# Mutating a nanobody against bacterial cytidine deaminase

The target was a bacterial cytidine deaminase: MTDFDKQALLDAASAARGSAYAPYSKFRVGAALLARDGRVFLGANVENAAYGSTICAERVALPAAVVAGARDFVALAVVGDGDGPVTPCGACRQVLFEFCPQLIVLAGGADGSSRRYLLGADLLPDGFGPIRLNEGQ

The binder was a nanobody (VHH) with this starting sequence: EVQLVESGGGVVQPGGSLRLSCAASGFTFRIWMMYWYRQAAGIERELIAIIADPRIAHYVDSVKGRFTISRDNSENTMYLQMNSLRAEDTGLYYCATLALIGEYIKMVWGQGTLVTVSS

The predicted pose of the binder on its target:
Amino acid sequence: MTDFDKQALLDAASAARGSAYAPYSKFRVGAALLARDGRVFLGANVENAAYGSTICAERVALPAAVVAGARDFVALAVVGDGDGPVTPCGACRQVLFEFCPQLIVLAGGADGSSRRYLLGADLLPDGFGPIRLNEGQ
Amino acid sequence: EVQLVESGGGVVQPGGSLRLSCAASGFTFRIWMMYWYRQAAGIERELIAIIADPRIAHYVDSVKGRFTISRDNSENTMYLQMNSLRAEDTGLYYCATLALIGEYIKMVWGQGTLVTVSS
Repeated sequence: MTDFDKQALLDAASAARGSAYAPYSKFRVGAALLARDGRVFLGANVENAAYGSTICAERVALPAAVVAGARDFVALAVVGDGDGPVTPCGACRQVLFEFCPQLIVLAGGADGSSRRYLLGADLLPDGFGPIRLNEGQ
Repeated sequence: EVQLVESGGGVVQPGGSLRLSCAASGFTFRIWMMYWYRQAAGIERELIAIIADPRIAHYVDSVKGRFTISRDNSENTMYLQMNSLRAEDTGLYYCATLALIGEYIKMVWGQGTLVTVSS
């Protein structure tokens, strides 16, 4: 497993939330997705008046990475405006799981606190992805 | 080998402006996120700005509206335009990027360029 500079990734996610569009909740979230080659892909939440059309910070970052040709990820930092760690929502957990069940997730708050999770083990146990799809043929 | 060399530091009056440069080599500059950090005496380094794409930049609140990060991918160079400088902006300014070194992804730093804001 590749080791990485956790604080650098949290710093990037924290800065990215400054670019969020969150007029409805007034709660900004930034994300920084680290690829194995060292590239970092940023996201911030983009809200919509039709709340179901809101795009989470993680779902801004991941497609940008994929379009840029990155498929092999190490870690994701997500940082929200409030005190204490912010973890990905269920939809974001599933989208990330598709690519990296062993993804390290660093959840941070505006107060500088953070907590570490493993995506598959801690946030989406028994998750469904390409391996399980192939096994159920 | 990743190498980063900062330049453009100096002594400037409060309210003045300064432009820093970071020359980069040893990686595909165009597709990599670049960072500016600063360090005042006796304080930990702090992130001040990041740039992913010439049009995509992020800033910490203390510099937002006064500093502008930019990059010229044809020259492998990142810039920091600092306007309305204050005494608290005094410090060593570092450019940085994340790089894969062995099996570890870590921040690689330049040597820094000194900015002194004093009357």

Residues are numbered sequentially along each chain, not by an antibody scheme. The site on the target comprised an N-terminal loop (Thr2 to Asp5), an alanine-rich helical surface (Ala8 to Ser19), Arg28, and two strands joined by a short turn (Leu34 to Leu42). It mixed hydrophobic side chains with charged ones, including Asp3, Asp5, Asp11 and Asp37.

All structures and binding changes described here were predicted by computation, and none was measured. Each design was made from, and compared with, the best sequence so far, called the parent sequence. The starting nanobody could not be placed reliably on the target, so its contacts were unknown.

Design 1. The mutation p.Glu103Asp shortened an acidic side chain in CDR3, the binder's third antigen-binding loop. With it, the binder was predicted to grip the target about as well as before. Its placement remained uncertain, and the mutation was not kept.

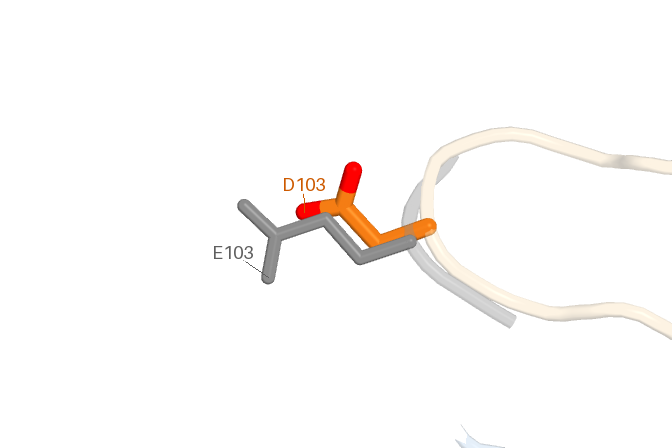
Binder mutation p.Glu103Asp, with the old side chain in gray and the new one in orange; target residues, blue in these close-ups, are too distant to appear here. Each close-up shows one of several predicted models, with close polar atoms joined by dashes; only those that persist from model to model count as bonds in the text.

Design 2. At the same position, p.Glu103Ser replaced the acid with a small, neutral side chain. Against the parent sequence, predicted binding was essentially unchanged, again without a dependable structure. The charge here apparently mattered little in this background, and Glu103 stayed.

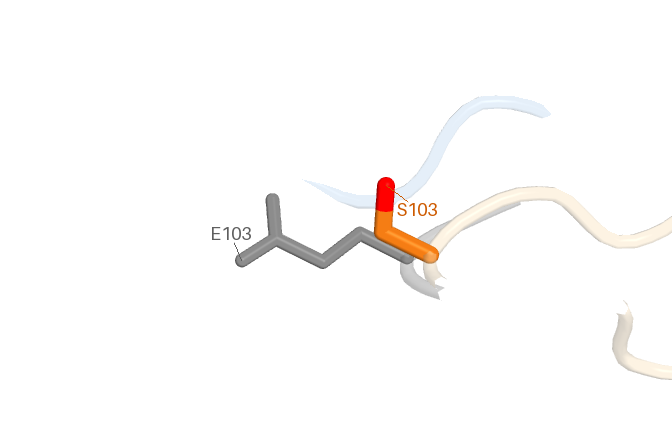
Binder mutation p.Glu103Ser, with no target residue near enough to draw.

Design 3. The pair p.Ile50Leu/p.Ile105Val made conservative hydrophobic exchanges in CDR2 and CDR3. In this variant, the computed interaction stayed at about the parent's level. No clear binding orientation emerged, and both isoleucines were retained.

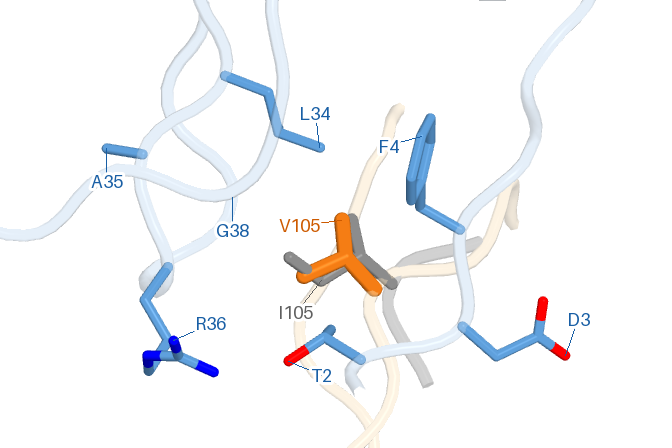
Binder mutation p.Ile105Val, with target residues including Thr2, Asp3, Phe4 and Leu34.

Design 4. In CDR3, p.Leu100Gln exchanged a hydrophobic side chain for a polar amide. The modelled grip on the target was about the same. There were no trustworthy contacts to interpret, and the parent sequence stood.

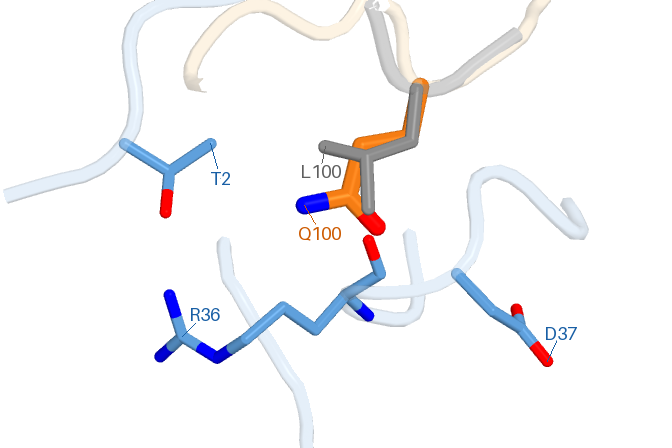
Binder mutation p.Leu100Gln beside target Thr2, Arg36 and Asp37.

Design 5. The CDR3 mutation p.Tyr104Arg replaced an aromatic ring with a long, positively charged side chain. It was predicted to leave the nanobody neither a better nor a poorer binder. The orientation stayed unresolved, and arginine was not adopted.

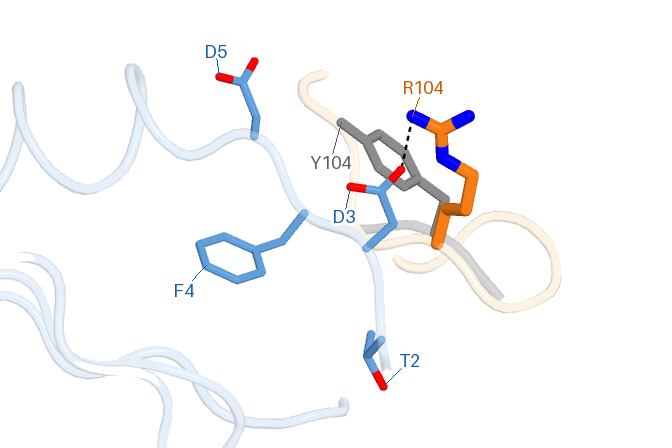
Binder mutation p.Tyr104Arg beside target Thr2, Asp3, Phe4 and Asp5.

Design 6. In CDR2, p.Pro54Ala removed a ring that restricts the backbone. The predicted interaction was about as strong as before, and its geometry was still uncertain. Extra freedom here seemed to offer little, so Pro54 remained.

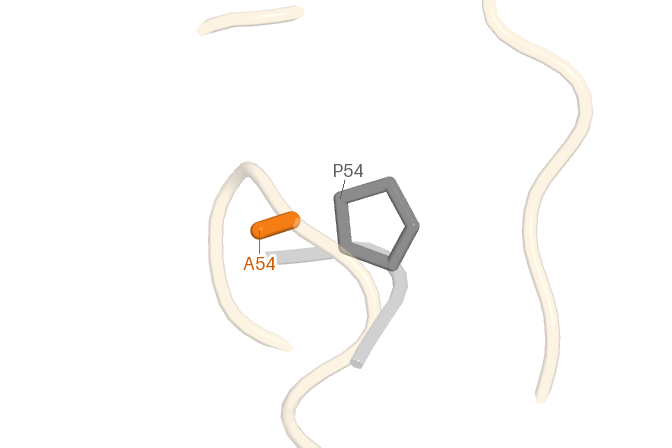
Binder mutation p.Pro54Ala, with no target residue within drawing distance.

Design 7. Also in CDR2, p.His58Arg exchanged a compact ring for a longer, charged side chain. With this mutation, the binder was predicted to grip the target worse. Neither complex was reliable enough to show why, and His58 was kept.

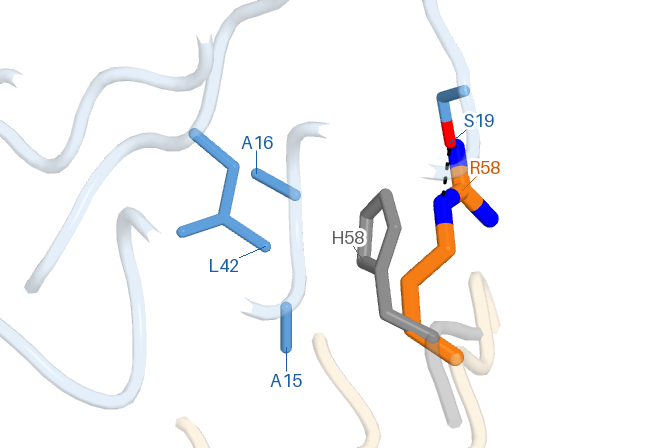
Binder mutation p.His58Arg beside target Ala15, Ala16, Ser19 and Leu42.

Design 8. The mutation p.Leu100Glu put a negative charge into CDR3. It gave a poorer predicted binder than the parent sequence and was dropped. Because the similarly shaped glutamine had been tolerated, repulsion from the site's aspartates was a plausible cause, although no dependable structure supported this.

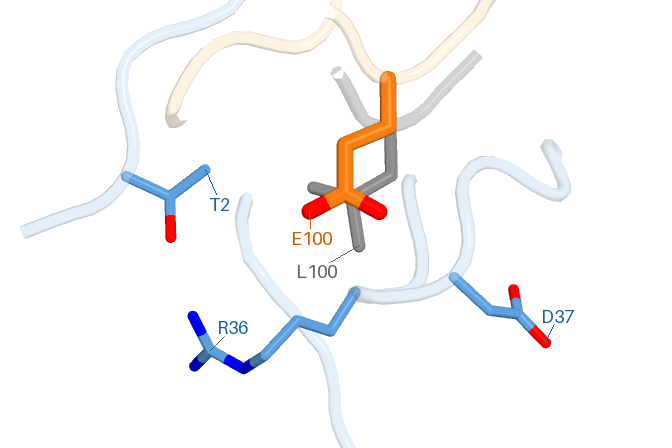
Binder mutation p.Leu100Glu beside target Thr2, Arg36 and Asp37.

Design 9. In CDR3, p.Tyr104Ser replaced a bulky side chain of unknown contacts with a small polar one. The computed interaction was strengthened, and this became the parent sequence. The nanobody now had a credible placement, with its Ser104 resting against target Asp3. Since arginine had made no difference here, small size probably helped the loop approach the target's N-terminus.

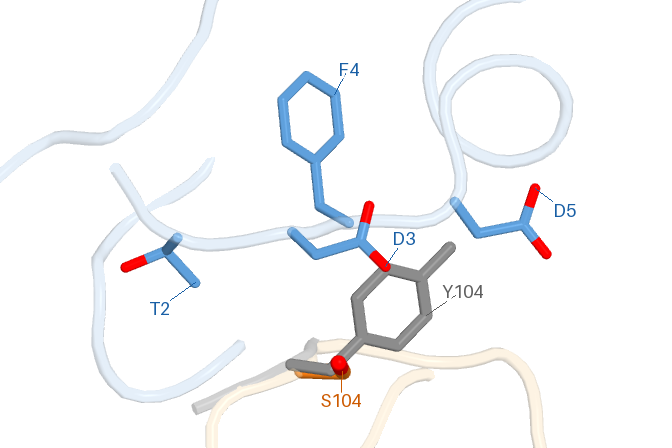
Binder mutation p.Tyr104Ser beside target Thr2, Asp3, Phe4 and Asp5.

Design 10. The CDR1 mutation p.Trp32Tyr altered a ring that lay against target Asp37, Gly38 and Arg39. With it, the binder was predicted to grip the target far better, and it was carried forward. Tyr32 kept those contacts and added a hydrogen bond to the backbone of target Asp37. Binder Ile31 also gained contact with target Arg39, while binder Ile105 left target Gly38. Tyrosine probably suited this turn because it offered both a flat packing face and a well-placed hydroxyl.

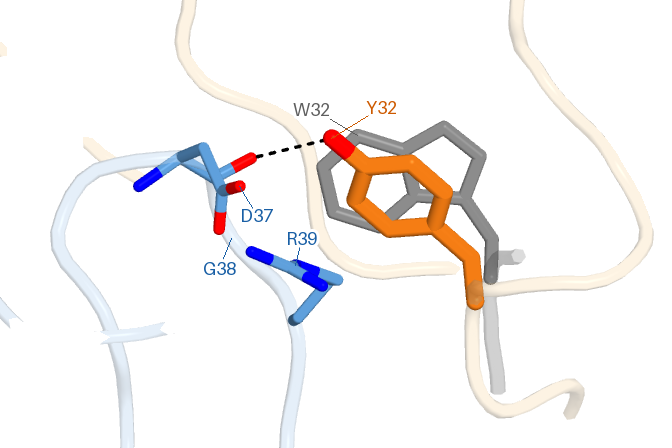
Binder mutation p.Trp32Tyr beside target Asp37, Gly38 and Arg39.

Design 11. In CDR3, p.Leu100Tyr replaced a leucine that only grazed target Arg36 and Asp37. The result was a better predicted binder, which became the parent sequence. Tyr100 formed a hydrogen bond to the backbone of target Arg36. Target Asp3 gained a hydrogen bond from binder Ser104 and a salt bridge with binder Lys106, although binder Leu98 and Ile105 lost their packing against target Ala8 and Arg36, respectively. Anchoring the loop at the turn may have aligned its other polar groups.

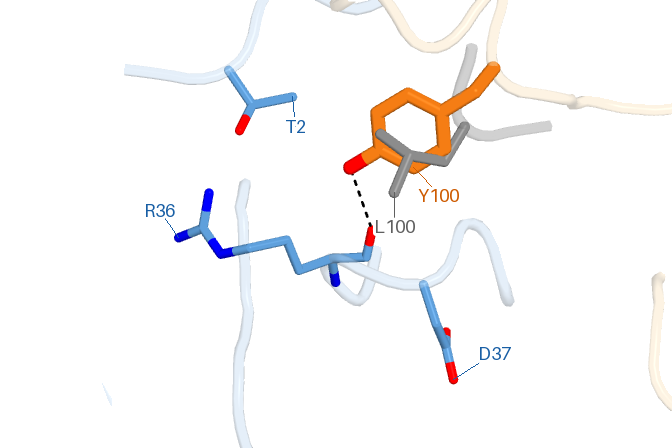
Binder mutation p.Leu100Tyr beside target Thr2, Arg36 and Asp37.

Design 12. The pair p.Met33Phe/p.Leu98Met changed a CDR1 residue that pressed against target Val40 and Leu42, and a CDR3 residue that brushed target Asp5, Ala8, Leu34, Gly38 and Val40. The modelled interaction was greatly weakened, and the pair was discarded. Phe33 added contact with target Phe41 and Met98 remained peripheral, while binder Tyr100 and Ile105 gained packing at the turn. However, binder Tyr37 lost its hydrogen bond to target Asp11, and binder His58 left target Ala15. The rigid ring may have levered the binder away from the helix, but neither mutation was tested alone.

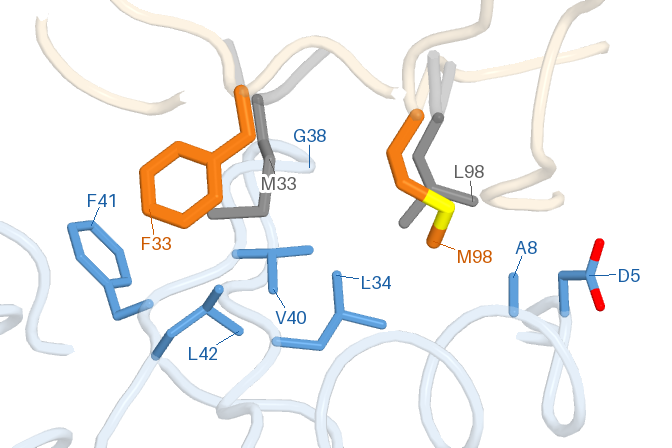
Binder mutations p.Met33Phe/p.Leu98Met, with target residues including Ala8, Leu34, Val40, Phe41 and Leu42.

Design 13. In p.Met33Ala/p.Ala52Thr, the methionine against target Val40 and Leu42 was shortened, and a CDR2 alanine with no steady contact was enlarged. This binder was predicted to grip the target better, and both mutations were kept. Ala33 only skimmed target Val40, while Thr52 now met target Leu42. Binder Val60 replaced His58 against target Ala15, and binder Ile31 lost contact with target Arg39. Moving bulk from CDR1 to CDR2 may have improved the fit, though the credit belonged to the pair.

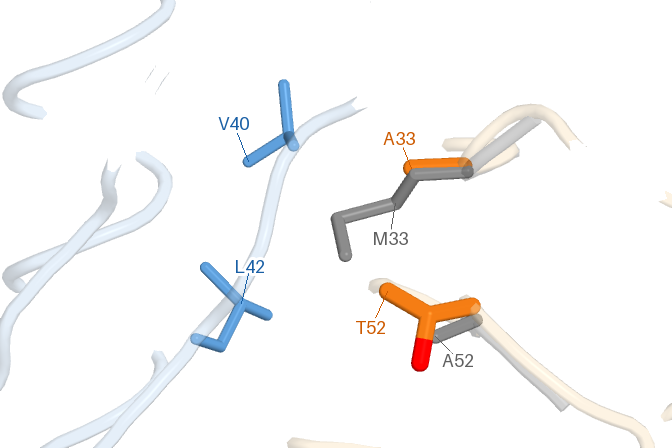
Binder mutations p.Met33Ala/p.Ala52Thr beside target Val40 and Leu42.

Design 14. The pair p.Ile50Ser/p.Tyr100Arg changed a CDR2 contact with target Leu42 and the CDR3 residue bonded to the backbone of target Arg36. It was predicted to leave a far poorer binder and was not kept. The nanobody could no longer be placed reliably, perhaps because two separate footholds had been disturbed at once.

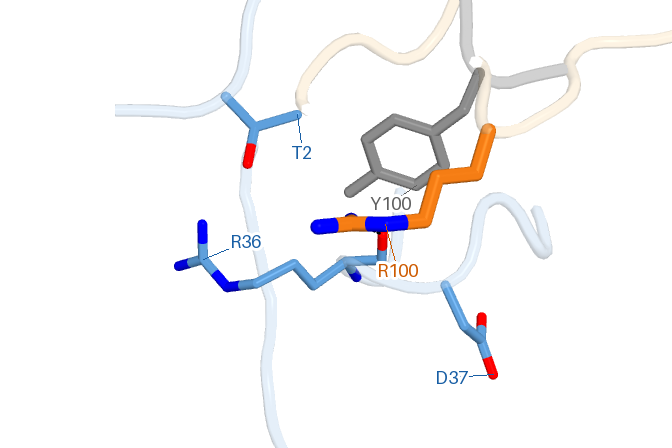
Binder mutation p.Tyr100Arg beside target Thr2, Arg36 and Asp37.

Design 15. Here p.Ile50Ser alone replaced the isoleucine lying against target Leu42. The computed interaction was weakened, so Ile50 stayed. Ser50 hardly reached that leucine, and new contacts from binder Ile31 to target Arg39 and binder His58 to target Ser19 apparently could not replace the hydrophobic packing. The loss was smaller than in design 14, suggesting that p.Tyr100Arg had done additional harm there.

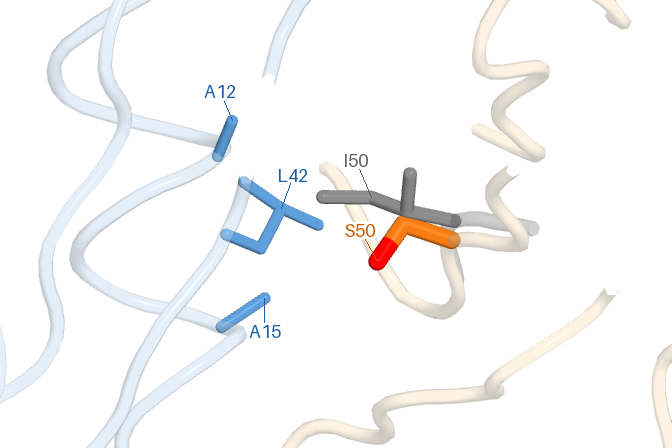
Binder mutation p.Ile50Ser beside target Ala12, Ala15 and Leu42.

Design 16. The pair p.Ile105Ser/p.Met107Ile lay in CDR3. Ile105 nestled against target Thr2, Phe4 and Leu34 and made backbone-to-backbone hydrogen bonds with target Asp3 and Asp5, while Met107 touched target Ala8. With these mutations, the predicted grip was far worse, and the parent sequence stood. Ser105 kept the backbone bonds but packed only against Phe4, Ile107 met Asp5 instead of Ala8, and binder Ser104 lost its hydrogen bond to target Asp3. Backbone pairing seemed to need hydrophobic support, although the two mutations' effects could not be separated.

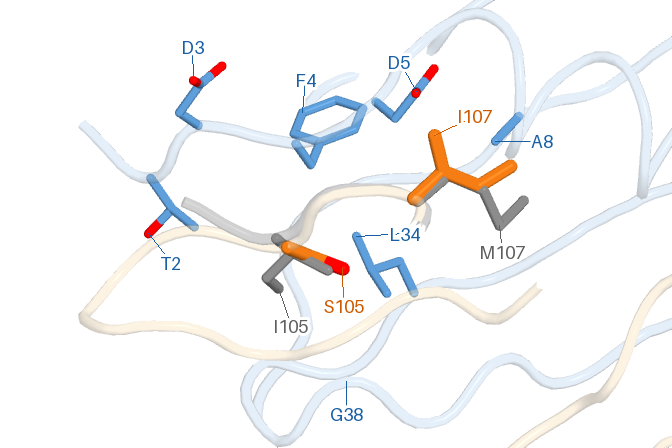
Binder mutations p.Ile105Ser/p.Met107Ile, with target residues including Thr2 to Asp5, Ala8 and Leu34.

Design 17. In CDR1, p.Tyr35Asn replaced a ring in marginal contact with target Ala12 and Val40. Against the parent sequence, predicted binding was about unchanged, and the mutation was not adopted. Asn35 made no lasting contact, which suggested that the tyrosine had contributed little.

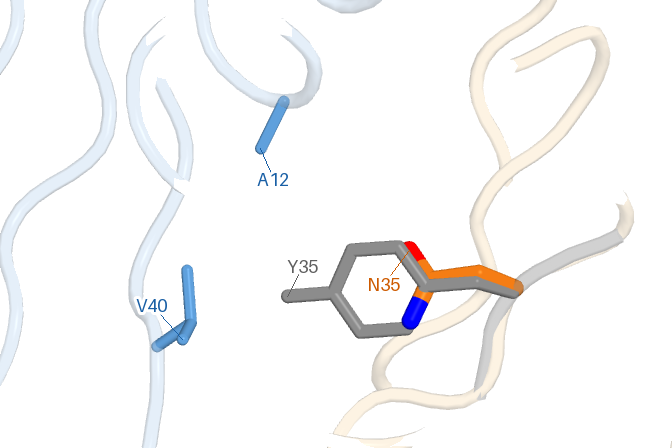
Binder mutation p.Tyr35Asn beside target Ala12 and Val40.

Design 18. The pair p.Ile50Met/p.Tyr100Ala altered the CDR2 residue against target Leu42 and the CDR3 residue bonded to target Arg36. The modelled interaction was greatly weakened, and neither mutation was kept. Met50 reached target Ala12 as well as Leu42, and Ala100 touched target Asp37. Packing shifted elsewhere too, but the hydrogen bond to Arg36 was gone, as was that between binder Ser104 and target Asp3. Losing the tyrosine was a likely cause, given design 11, though methionine may have contributed.

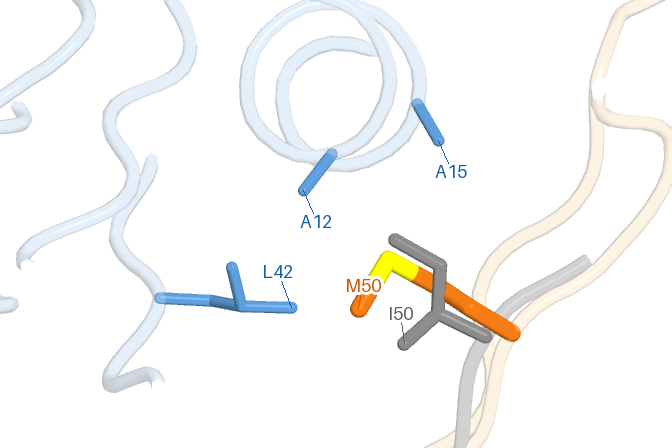
Binder mutation p.Ile50Met beside target Ala12, Ala15 and Leu42.

The best overall was design 13, which carried p.Trp32Tyr/p.Met33Ala/p.Ala52Thr/p.Leu100Tyr/p.Tyr104Ser. It had a confidently modelled interface and was predicted to bind far better than the starting nanobody.

Its sequence was: EVQLVESGGGVVQPGGSLRLSCAASGFTFRIYAMYWYRQAAGIERELIAIITDPRIAHYVDSVKGRFTISRDNSENTMYLQMNSLRAEDTGLYYCATLAYIGESIKMVWGQGTLVTVSS

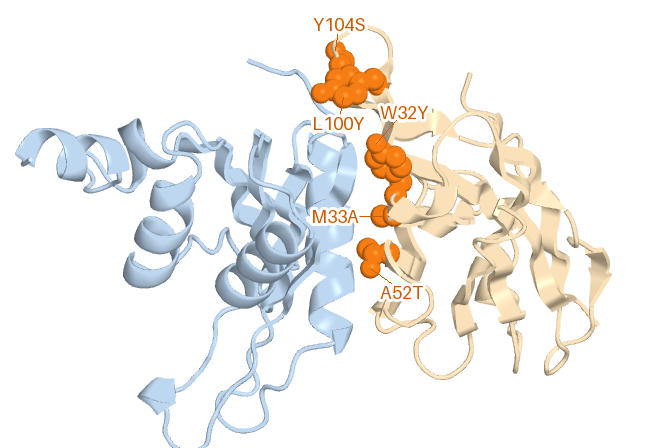
The final complex, with the target in pale blue, the binder in pale orange and the side chains that differ from the start as orange spheres.

Against this target, the predictions favored tyrosines at binder positions 32 and 100, hydrogen-bonded to the backbone of the target's Arg36–Asp37 turn. Along the target's N-terminus, they favored a small polar residue at binder position 104, facing target Asp3, followed by hydrophobic Ile105 and Met107 to cover target Phe4, Leu34 and Ala8. Around target Leu42, they favored hydrophobic Ile50, together with the combination of a small Ala33 and Thr52.

The binder's framework also carried part of the modelled interface, although it was never varied: Tyr37 and Leu47 met target Asp11, Val60 met target Ala15, Asp61 formed a salt bridge with target Arg28, and Lys64 bonded to the backbone of target Gly18. Nearby, binder His58 in CDR2 hydrogen-bonded to target Ser19.

The predictions disfavored serine at binder position 50 and, in the starting background, arginine at 58 and glutamate at 100. They strongly disfavored the pairs that removed Tyr100, put phenylalanine at 33 or put serine at 105, without isolating those mutations. Extra contacts alone were a poor guide, and the favored design was one that kept its hydrogen bonds and hydrophobic packing together.